Biochemist: What is the target, and where does the binder sit?

Structural biologist: It is a DinB family protein from Pseudomonadota, possibly just one domain of it. A nanobody sits against a largely helical patch and neighbouring loops. Every effect I describe rests on how a modelled interface is rated, so structures and outcomes alike are computed, not measured.

Biochemist: Here are the sequences, numbered sequentially along each chain rather than by an antibody scheme.

Target: MISPEYAQLLARYNRWMNDKMYAASEQLSDAERKADRGAFFKSIHSTLNHLVWGDAMWLARFTKGTALERSMPTTPGNVDVHAEWDALKAARIKLDDELMIWAGSLDAVWLASDFSWYSGLTKSTRNGPAWQSVTHMFNHQTHHRGQVTTLLVQQKIDLGATDLIMLPQQSDISAA

Starting nanobody: EVQLVESGGGLVQAGGSLRLSCVASGITLRNNVLAWYRQPPGNERDWVATIFNDLTLYADSVKGRFTVSRDNAKNTLYLQMNSLEPEDTATYYCWDFNGKIWGQGTLVTVSS

Backbone model:
């Protein structure tokens, strides 16, 4: 079981890490980001595309039938939906804003409830507590960000701190 | 008692502007995910805009024309509506995602 506060923390961590990873990746040329480096999704660019796809897929599942509903991705998870770097960056920023808002809307009752979603991998409807699927989305993020971090270090790009505990403290959001 | 109360609706000509307010009592809106919805006559309730802290999202039909904001000191959510079109005619509702509470609605009528 996880709390709404736990999910909110991981949404903040995700945005903080993506800001750093995209800034670091921007130091490379387009050809360097797209070069096959032997990673599971081959390149930095394709791994970043997969991360956008995965988050978009899960967020669509979580928001189906709600005011926050977003469209389900129509492409396979191994296809670069965003061939252009600027489009990929814009998609990541928009998606991170949506994830932050979604996480802010969570409550413990929903997280404990039964959650059903269709798996294209198993071609079946899957069931389980919503908090487990939310945990999977954040775990998936960290898994593939770890792959990108390795590729960046191999290109001599310093990402800086990645430890969640180093996440800057959140400003008082009521100040506005 | 927990309430959300909308105000600022009325009759306006196409191209005009209105500012809607949603005042909360019995709850604090700070740190909540807040939204505006609208219900056109004879239709279902449609999402308009969402605000959480400094983050905002808008329906495509209102983007660039409507601005959602809030004043935490007044415990109030706002919707600034510019360049109004007859298609914007609806009862407008505020919604608190965290409190799971609707306002009573305020009617906006946009004449051609």
């Amino acid at each position: 079981m996880i709390s709404p506060e736990y999910a909110q923390l991981l949404a903040r961590y995700n945005r903080w890490m993506n800001d750093k990873m995209y800034a670091a990746s921007e130091q490379l040329s387009d050809a360097e980001r797209k070069a096959d480096r032997g990673a599971f999704f081959k390149s930095i660019h394709s791994t970043l595309n997969h991360l956008v796809w995965g988050d978009a897929m899960w967020l669509a599942r979580f928001t189906k039938g709600t005011a926050l509903e977003r469209s389900m991705p129509t492409t396979p998870g191994n296809v670069d939906v965003h061939a252009e770097w600027d489009a990929l960056k814009a998609a990541r920023i928009k998606l991170d804003d949506e994830l932050m808002i979604w996480a802010g809307s969570l409550d413990a009752v929903w997280l404990a409830s039964d959650f059903s979603w269709y798996s294209g991998l198993t071609k079946s409807t899957r069931n389980g507590p919503a908090w487990q699927s939310v945990t999977h989305m954040f775990n998936h993020q960290t898994h593939h960000r770890g792959q990108v971090t390795t590729l960046l270090v191999q290109q001599k790009i310093d990402l800086g701190a990645t430890d969640l505990i180093m996440l800057p403290q959140q400003s008082d959001i009521s100040a506005a | 008692e927990v309430q959300l109360v909308e105000s600022g609706g009325g009759l306006v000509q196409a191209g005009g502007s209105l500012r809607l307010s949603c005042v909360a009592s019995g709850i604090t809106l700070r740190n909540n995910v807040l939204a505006w919805y609208r219900q056109p006559p004879g239709n279902e309730r449609d999402w308009v805009a969402t605000i959480f802290n400094d983050l905002t999202l808008y329906a495509d039909s209102v983007k660039g024309r409507f601005t959602v904001s809030r004043d935490n000191a007044k415990n109030t959510l706002y919707l600034q509506m510019n360049s109004l079109e007859p298609e914007d005619t609806a009862t407008y509702y505020c919604w608190d995602f965290n409190g799971k509470i609707w306002g009573q609605g305020t009617l906006v009528t946009v004449s051609s």

What touches what at the outset?

Structural biologist: The nanobody's CDR2 residues F52, L55 and L57 cover a helical stretch of the target comprising D97, E98, M100, I101 and G104. V33 in CDR1 lies against target G104 and S105. In CDR3, F97 rests on target A67, L68 and S105, N98 hydrogen-bonds to the backbone of target G104, and K100 forms a salt bridge with target D107.

Biochemist: The first candidate is N31G + F52L + L57T + N98S, spread over all three CDRs. How does it fare?

Structural biologist: It ranks far worse, and no reliable pose emerges. N31 has no steady contact to lose, but the other changes shorten two side chains that cover target I101 and the one that bonds to target G104. Any of them could be responsible.

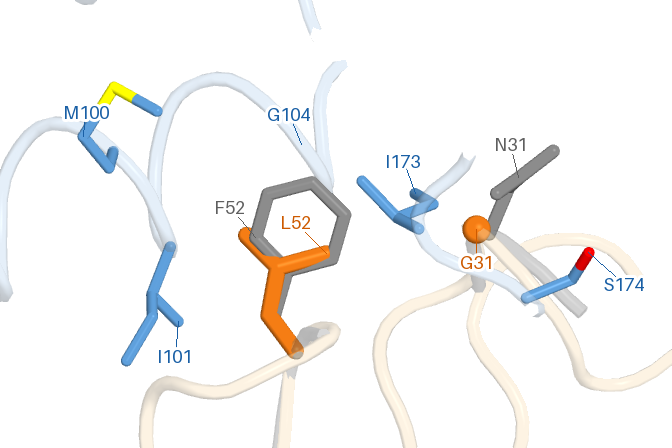
F52L and N31G, laid onto the earlier design's pose near target M100, I101 and G104, with old side chains gray, new ones orange and target residues blue. These views use one predicted model apiece and draw its polar contacts as dashes; the text goes by what most predictions agree on, which may be fewer bonds.

Biochemist: What about N31S + T50H + N53Y + F97P?

Structural biologist: This is a far poorer predicted binder than the start, again without a dependable pose. In CDR2, T50 grazes target L68 and I101 and N53 lies on target I173, and both become bulkier. Proline removes F97's aromatic ring and constrains the CDR3 backbone. Crowding or loop distortion is plausible, but the changes can't be separated.

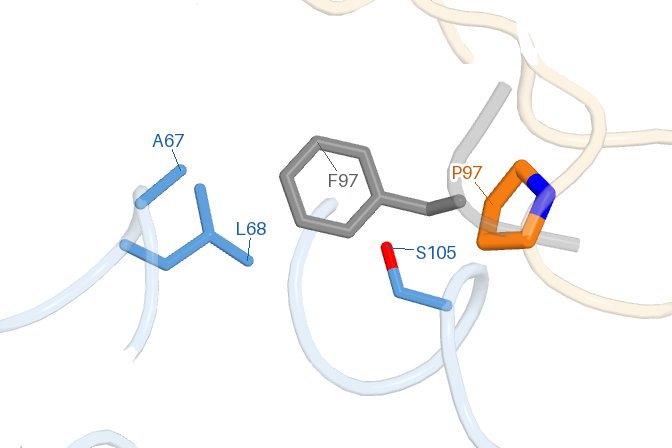
F97P with target A67, L68 and S105.

Biochemist: And N32H alone, in CDR1?

Structural biologist: It ranks better and becomes the incumbent, the design that further changes build on. Neither asparagine nor histidine touches the target steadily, so contacts don't explain the gain.

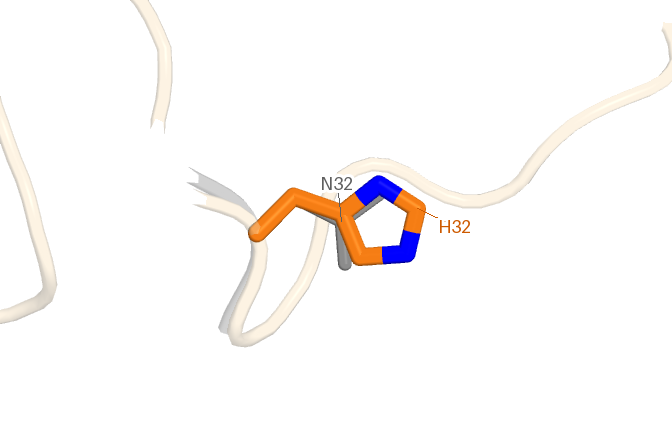
N32H, with no target residue close enough to be drawn.

Biochemist: What does L57W do in CDR2?

Structural biologist: It is expected to hurt badly. Leucine lies against target I101 in the incumbent, and tryptophan keeps that contact while reaching target D97. However, the binder's V33 loses I101, and its L55 loses both D97 and I101. The large ring seems to gain its place at its neighbours' expense.

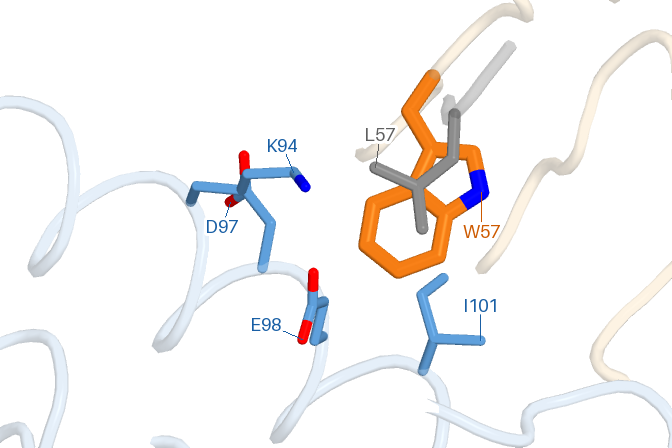
L57W with target K94, D97, E98 and I101.

Biochemist: And L57N at the same position?

Structural biologist: That ranks worse than the incumbent. Asparagine only brushes target I101, and the pose moves. A polar amide is probably a poor partner for isoleucine, so of the three residues, leucine appears to offer the best mix of size and hydrophobicity.

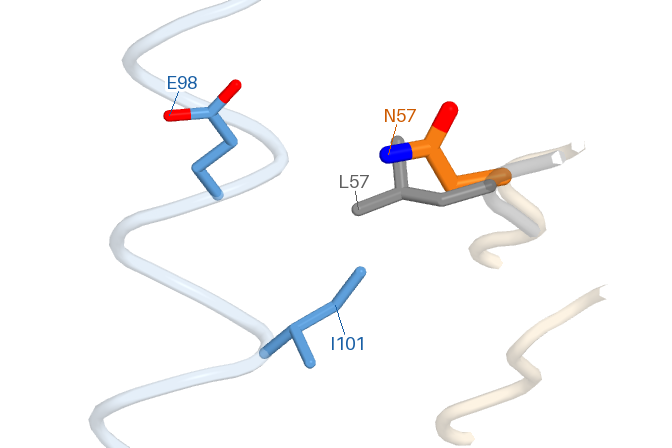
L57N with target E98 and I101.

Biochemist: How about L55A, also in CDR2?

Structural biologist: It is a far better predicted binder and takes over as incumbent. Alanine still contacts target D97, M100 and I101, as leucine does, but the nanobody settles differently. Its F52 now reaches target Q8, its L57 meets target E98, and its D54 forms a salt bridge with target R15, while K100 gives up the bridge to target D107. I infer that the smaller side chain lets CDR2 seat more snugly against the helix.

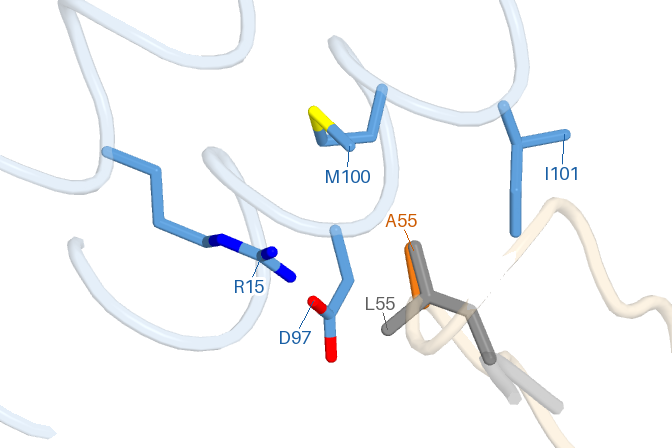
L55A with target R15, D97, M100 and I101.

Biochemist: What happens with N53H + D54Y + A55V + L57F?

Structural biologist: The ranking falls a long way, and the model finds no convincing placement. N53 makes only a glancing contact with target Q170, but D54Y removes the charge that pairs with target R15, and positions 55 and 57 both grow beside target I101. Lost charge and crowding are both reasonable suspects.

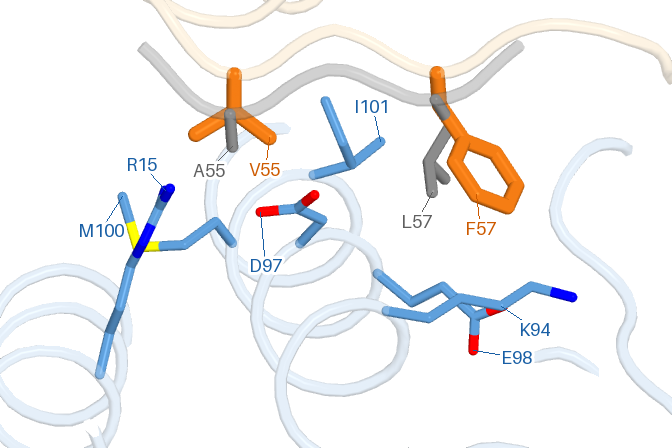
A55V and L57F with target R15, K94, D97, E98, M100 and I101.

Biochemist: And F52Y + A55L?

Structural biologist: That is expected to be a weaker binder than the incumbent. Tyrosine keeps target M100, I101 and G104 but misses Q8, while leucine touches the same residues as alanine. The pose shifts: the binder's D54 loses target R15, its L57 loses target E98, and its K100 regains target D107. This mirrors L55A in reverse, which points toward leucine, though the pair alone can't establish that.

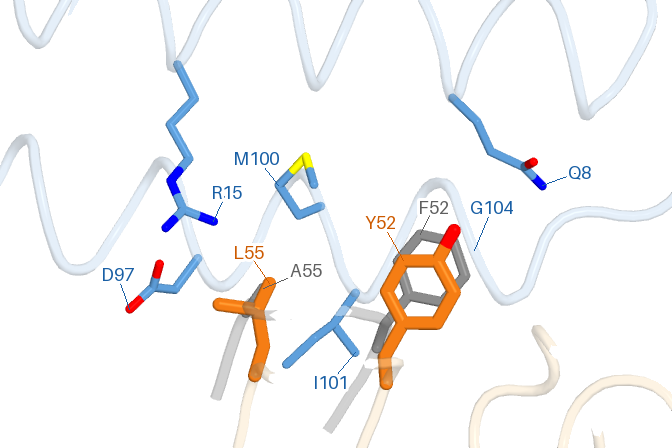
F52Y and A55L with target Q8, R15, D97, M100, I101 and G104.

Biochemist: What of N31R + L34M + N53K + F97I, across the three CDRs?

Structural biologist: It ranks better, and all four changes pass into the new incumbent. Lysine at 53 lies along target Q170, which asparagine only skims, and the binder's D54 gains a hydrogen bond to that glutamine. Position 31 trades a faint contact with target Q170 for one with target G104, and 34 stays out of steady contact. Isoleucine at 97 just brushes target L68 and S105, where phenylalanine rests on A67 and L68, and F52 loses target M100. Firmer engagement of Q170 may outweigh those losses, but no single change can take the credit.

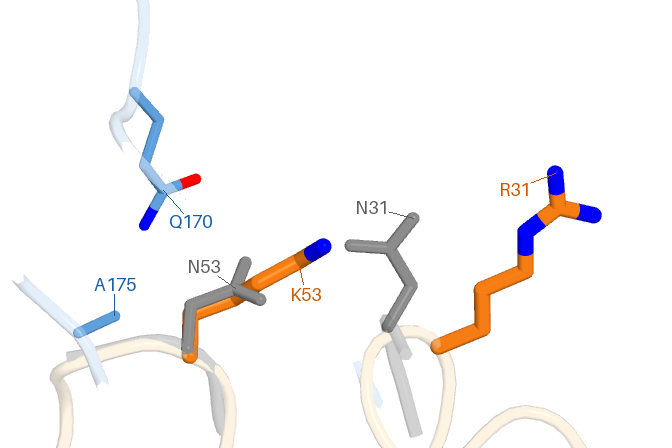
N53K and N31R with target Q170 and A175.

Biochemist: How does T56I + W95F compare?

Structural biologist: The pair is expected to help, and both are carried forward. In CDR2, position 56 only grazes target D97 and I101 with either residue, and in CDR3, position 95 has no steady target contact before or after. The contacts leave this gain unexplained.

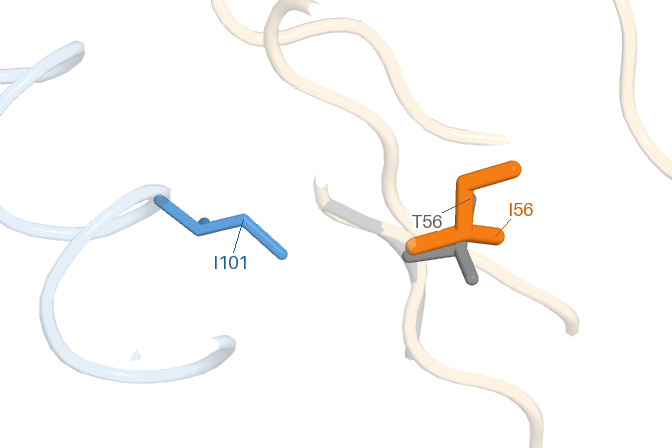
T56I with target I101.

Biochemist: What about V33L + T50I + F52Y + A55H?

Structural biologist: It ranks far below the incumbent and yields no trustworthy pose. All four original residues press on target I101, and each replacement is larger. Overfilling the space around that isoleucine is a sensible reading, although we can't tell which change matters most.

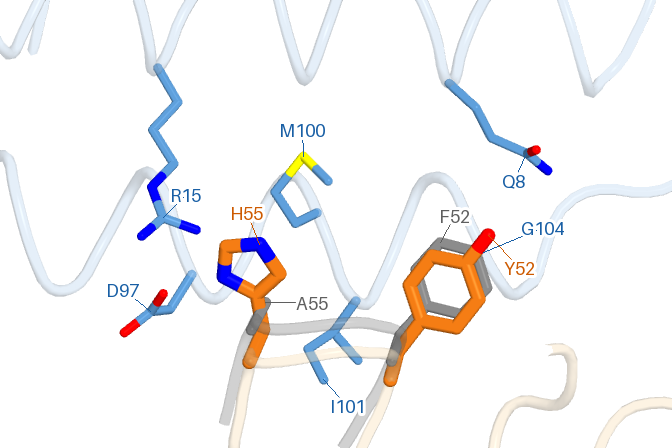
A55H and F52Y with target Q8, R15, D97, M100, I101 and G104.

Biochemist: And G99T, in CDR3?

Structural biologist: The ranking is essentially unchanged, so the incumbent keeps glycine. Neither residue contacts the target steadily, and the loop apparently has room for a small side chain here.

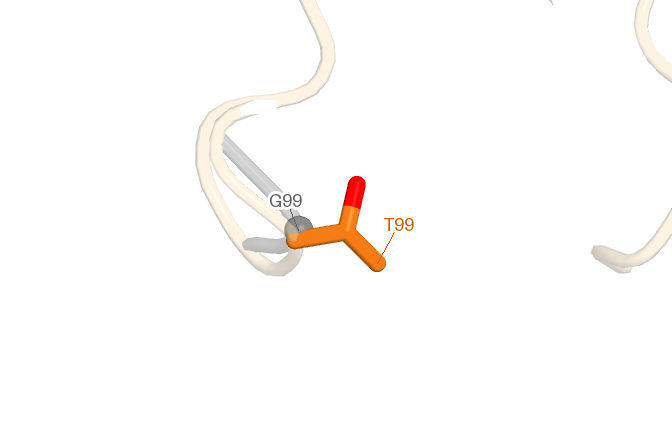
G99T, with no target residue close enough to be drawn.

Biochemist: How does M34L + F52Y + I56T + F95W do?

Structural biologist: It is a poorer predicted binder. Tyrosine keeps target I101 and G104, adds M100, and hydrogen-bonds to Q8 where phenylalanine simply rests against it. The other three changes restore starting residues, with 34 and 95 still making no steady contact and 56 still barely reaching target D97 and I101. The contacts don't account for the drop, though it fits with undoing the favorable T56I + W95F pair.

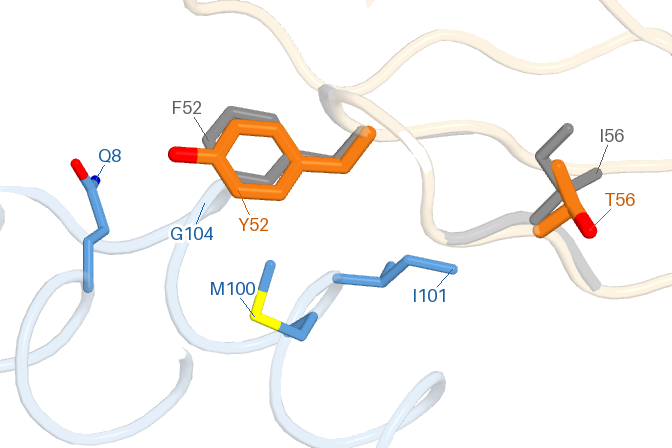
F52Y and I56T with target Q8, M100, I101 and G104.

Biochemist: What does F52Y do by itself?

Structural biologist: It ranks about level with the incumbent, which retains phenylalanine. The ring stays on target I101 and G104 and exchanges Q8 for M100. The added hydroxyl seems tolerated, suggesting that the losses in earlier candidates containing it owe more to the accompanying changes.

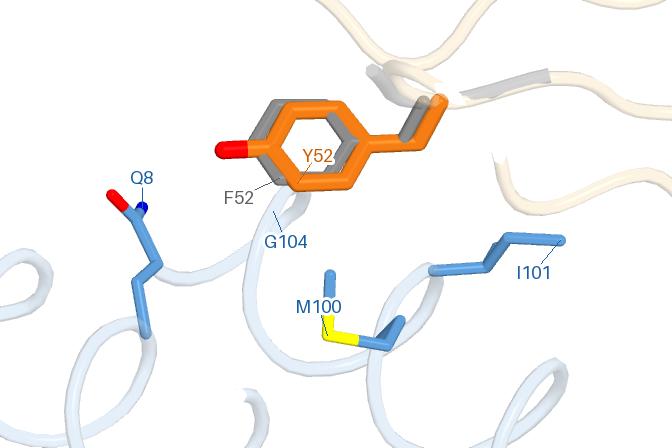
F52Y with target Q8, M100, I101 and G104.

Biochemist: And N98H, in CDR3?

Structural biologist: That is expected to be a much weaker binder. Asparagine hydrogen-bonds to the backbone of target G104, whereas histidine bonds to the backbone of target S105 and leans on target D107. The new contacts apparently can't replace the old one, perhaps because the compact amide has just the reach and geometry needed.

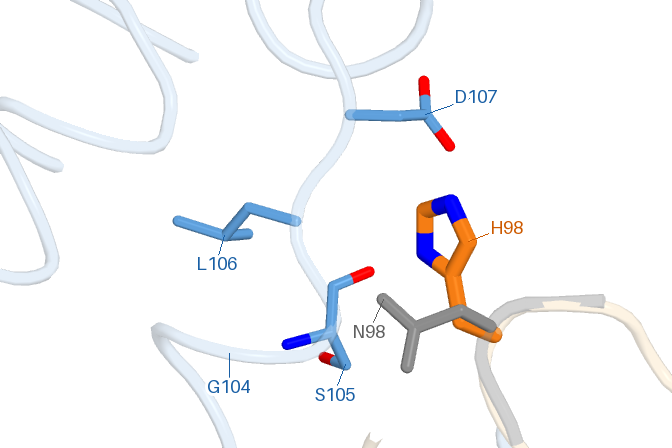
N98H with target G104, S105, L106 and D107.

Biochemist: What about F52T?

Structural biologist: It ranks worse. Threonine keeps target I101 but loses Q8 and G104. The binder's A55 also loses target M100, its K53 moves from target Q170 to D172 and I173, and its D54 swaps the salt bridge with target R15 for a backbone hydrogen bond. Since tyrosine is tolerated, a broad ring probably helps hold CDR2 in position.

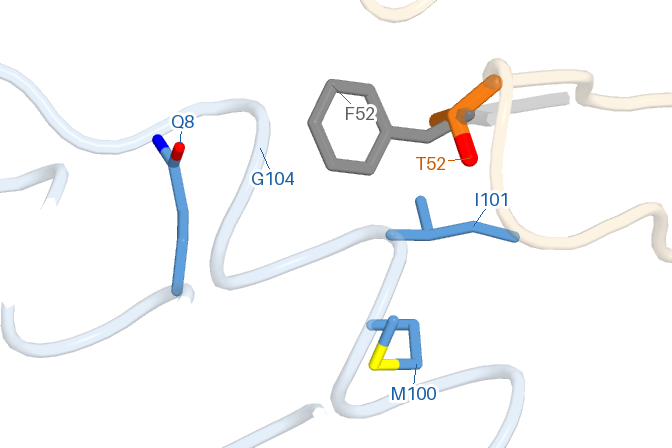
F52T with target Q8, M100, I101 and G104.

Biochemist: Which design comes out best overall?

Structural biologist: The incumbent, carrying N31R + N32H + L34M + N53K + L55A + T56I + W95F + F97I. It ranks far better than the start, and its interface is predicted with confidence.

Final nanobody: EVQLVESGGGLVQAGGSLRLSCVASGITLRRHVMAWYRQPPGNERDWVATIFKDAILYADSVKGRFTVSRDNAKNTLYLQMNSLEPEDTATYYCFDINGKIWGQGTLVTVSS

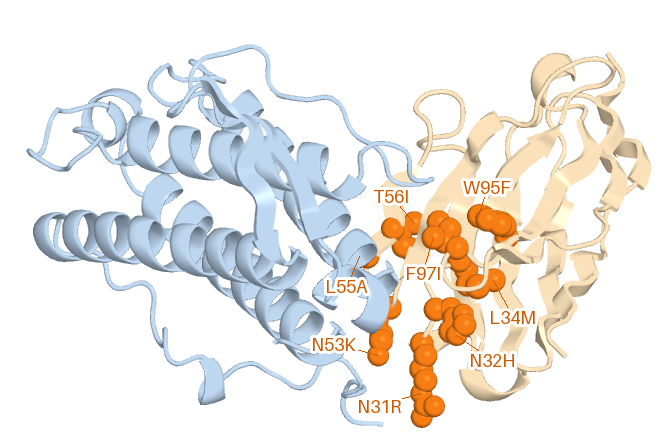
The whole final complex, with the target pale blue, the binder pale orange and side chains that differ from the start as orange spheres.

Biochemist: So what does this target want from a binder?

Structural biologist: The predictions favor a close, mostly hydrophobic fit around target I101, made by the binder's V33, T50, F52, A55 and L57. They prefer an aromatic ring at 52, a small side chain at 55 and a medium aliphatic one at 57. Around that core, they favor asparagine at 98 for the backbone of target G104, and the best design pairs an acidic D54 with target R15, sets K53 and D54 against target Q170, and rests I97 on target L68. H32 and the I56 and F95 pair are worth keeping, though contacts don't show why.

The changes to avoid, by these predictions, are leucine at 55, tryptophan or asparagine at 57, threonine at 52, histidine at 98, and enlarging several residues around target I101 at once.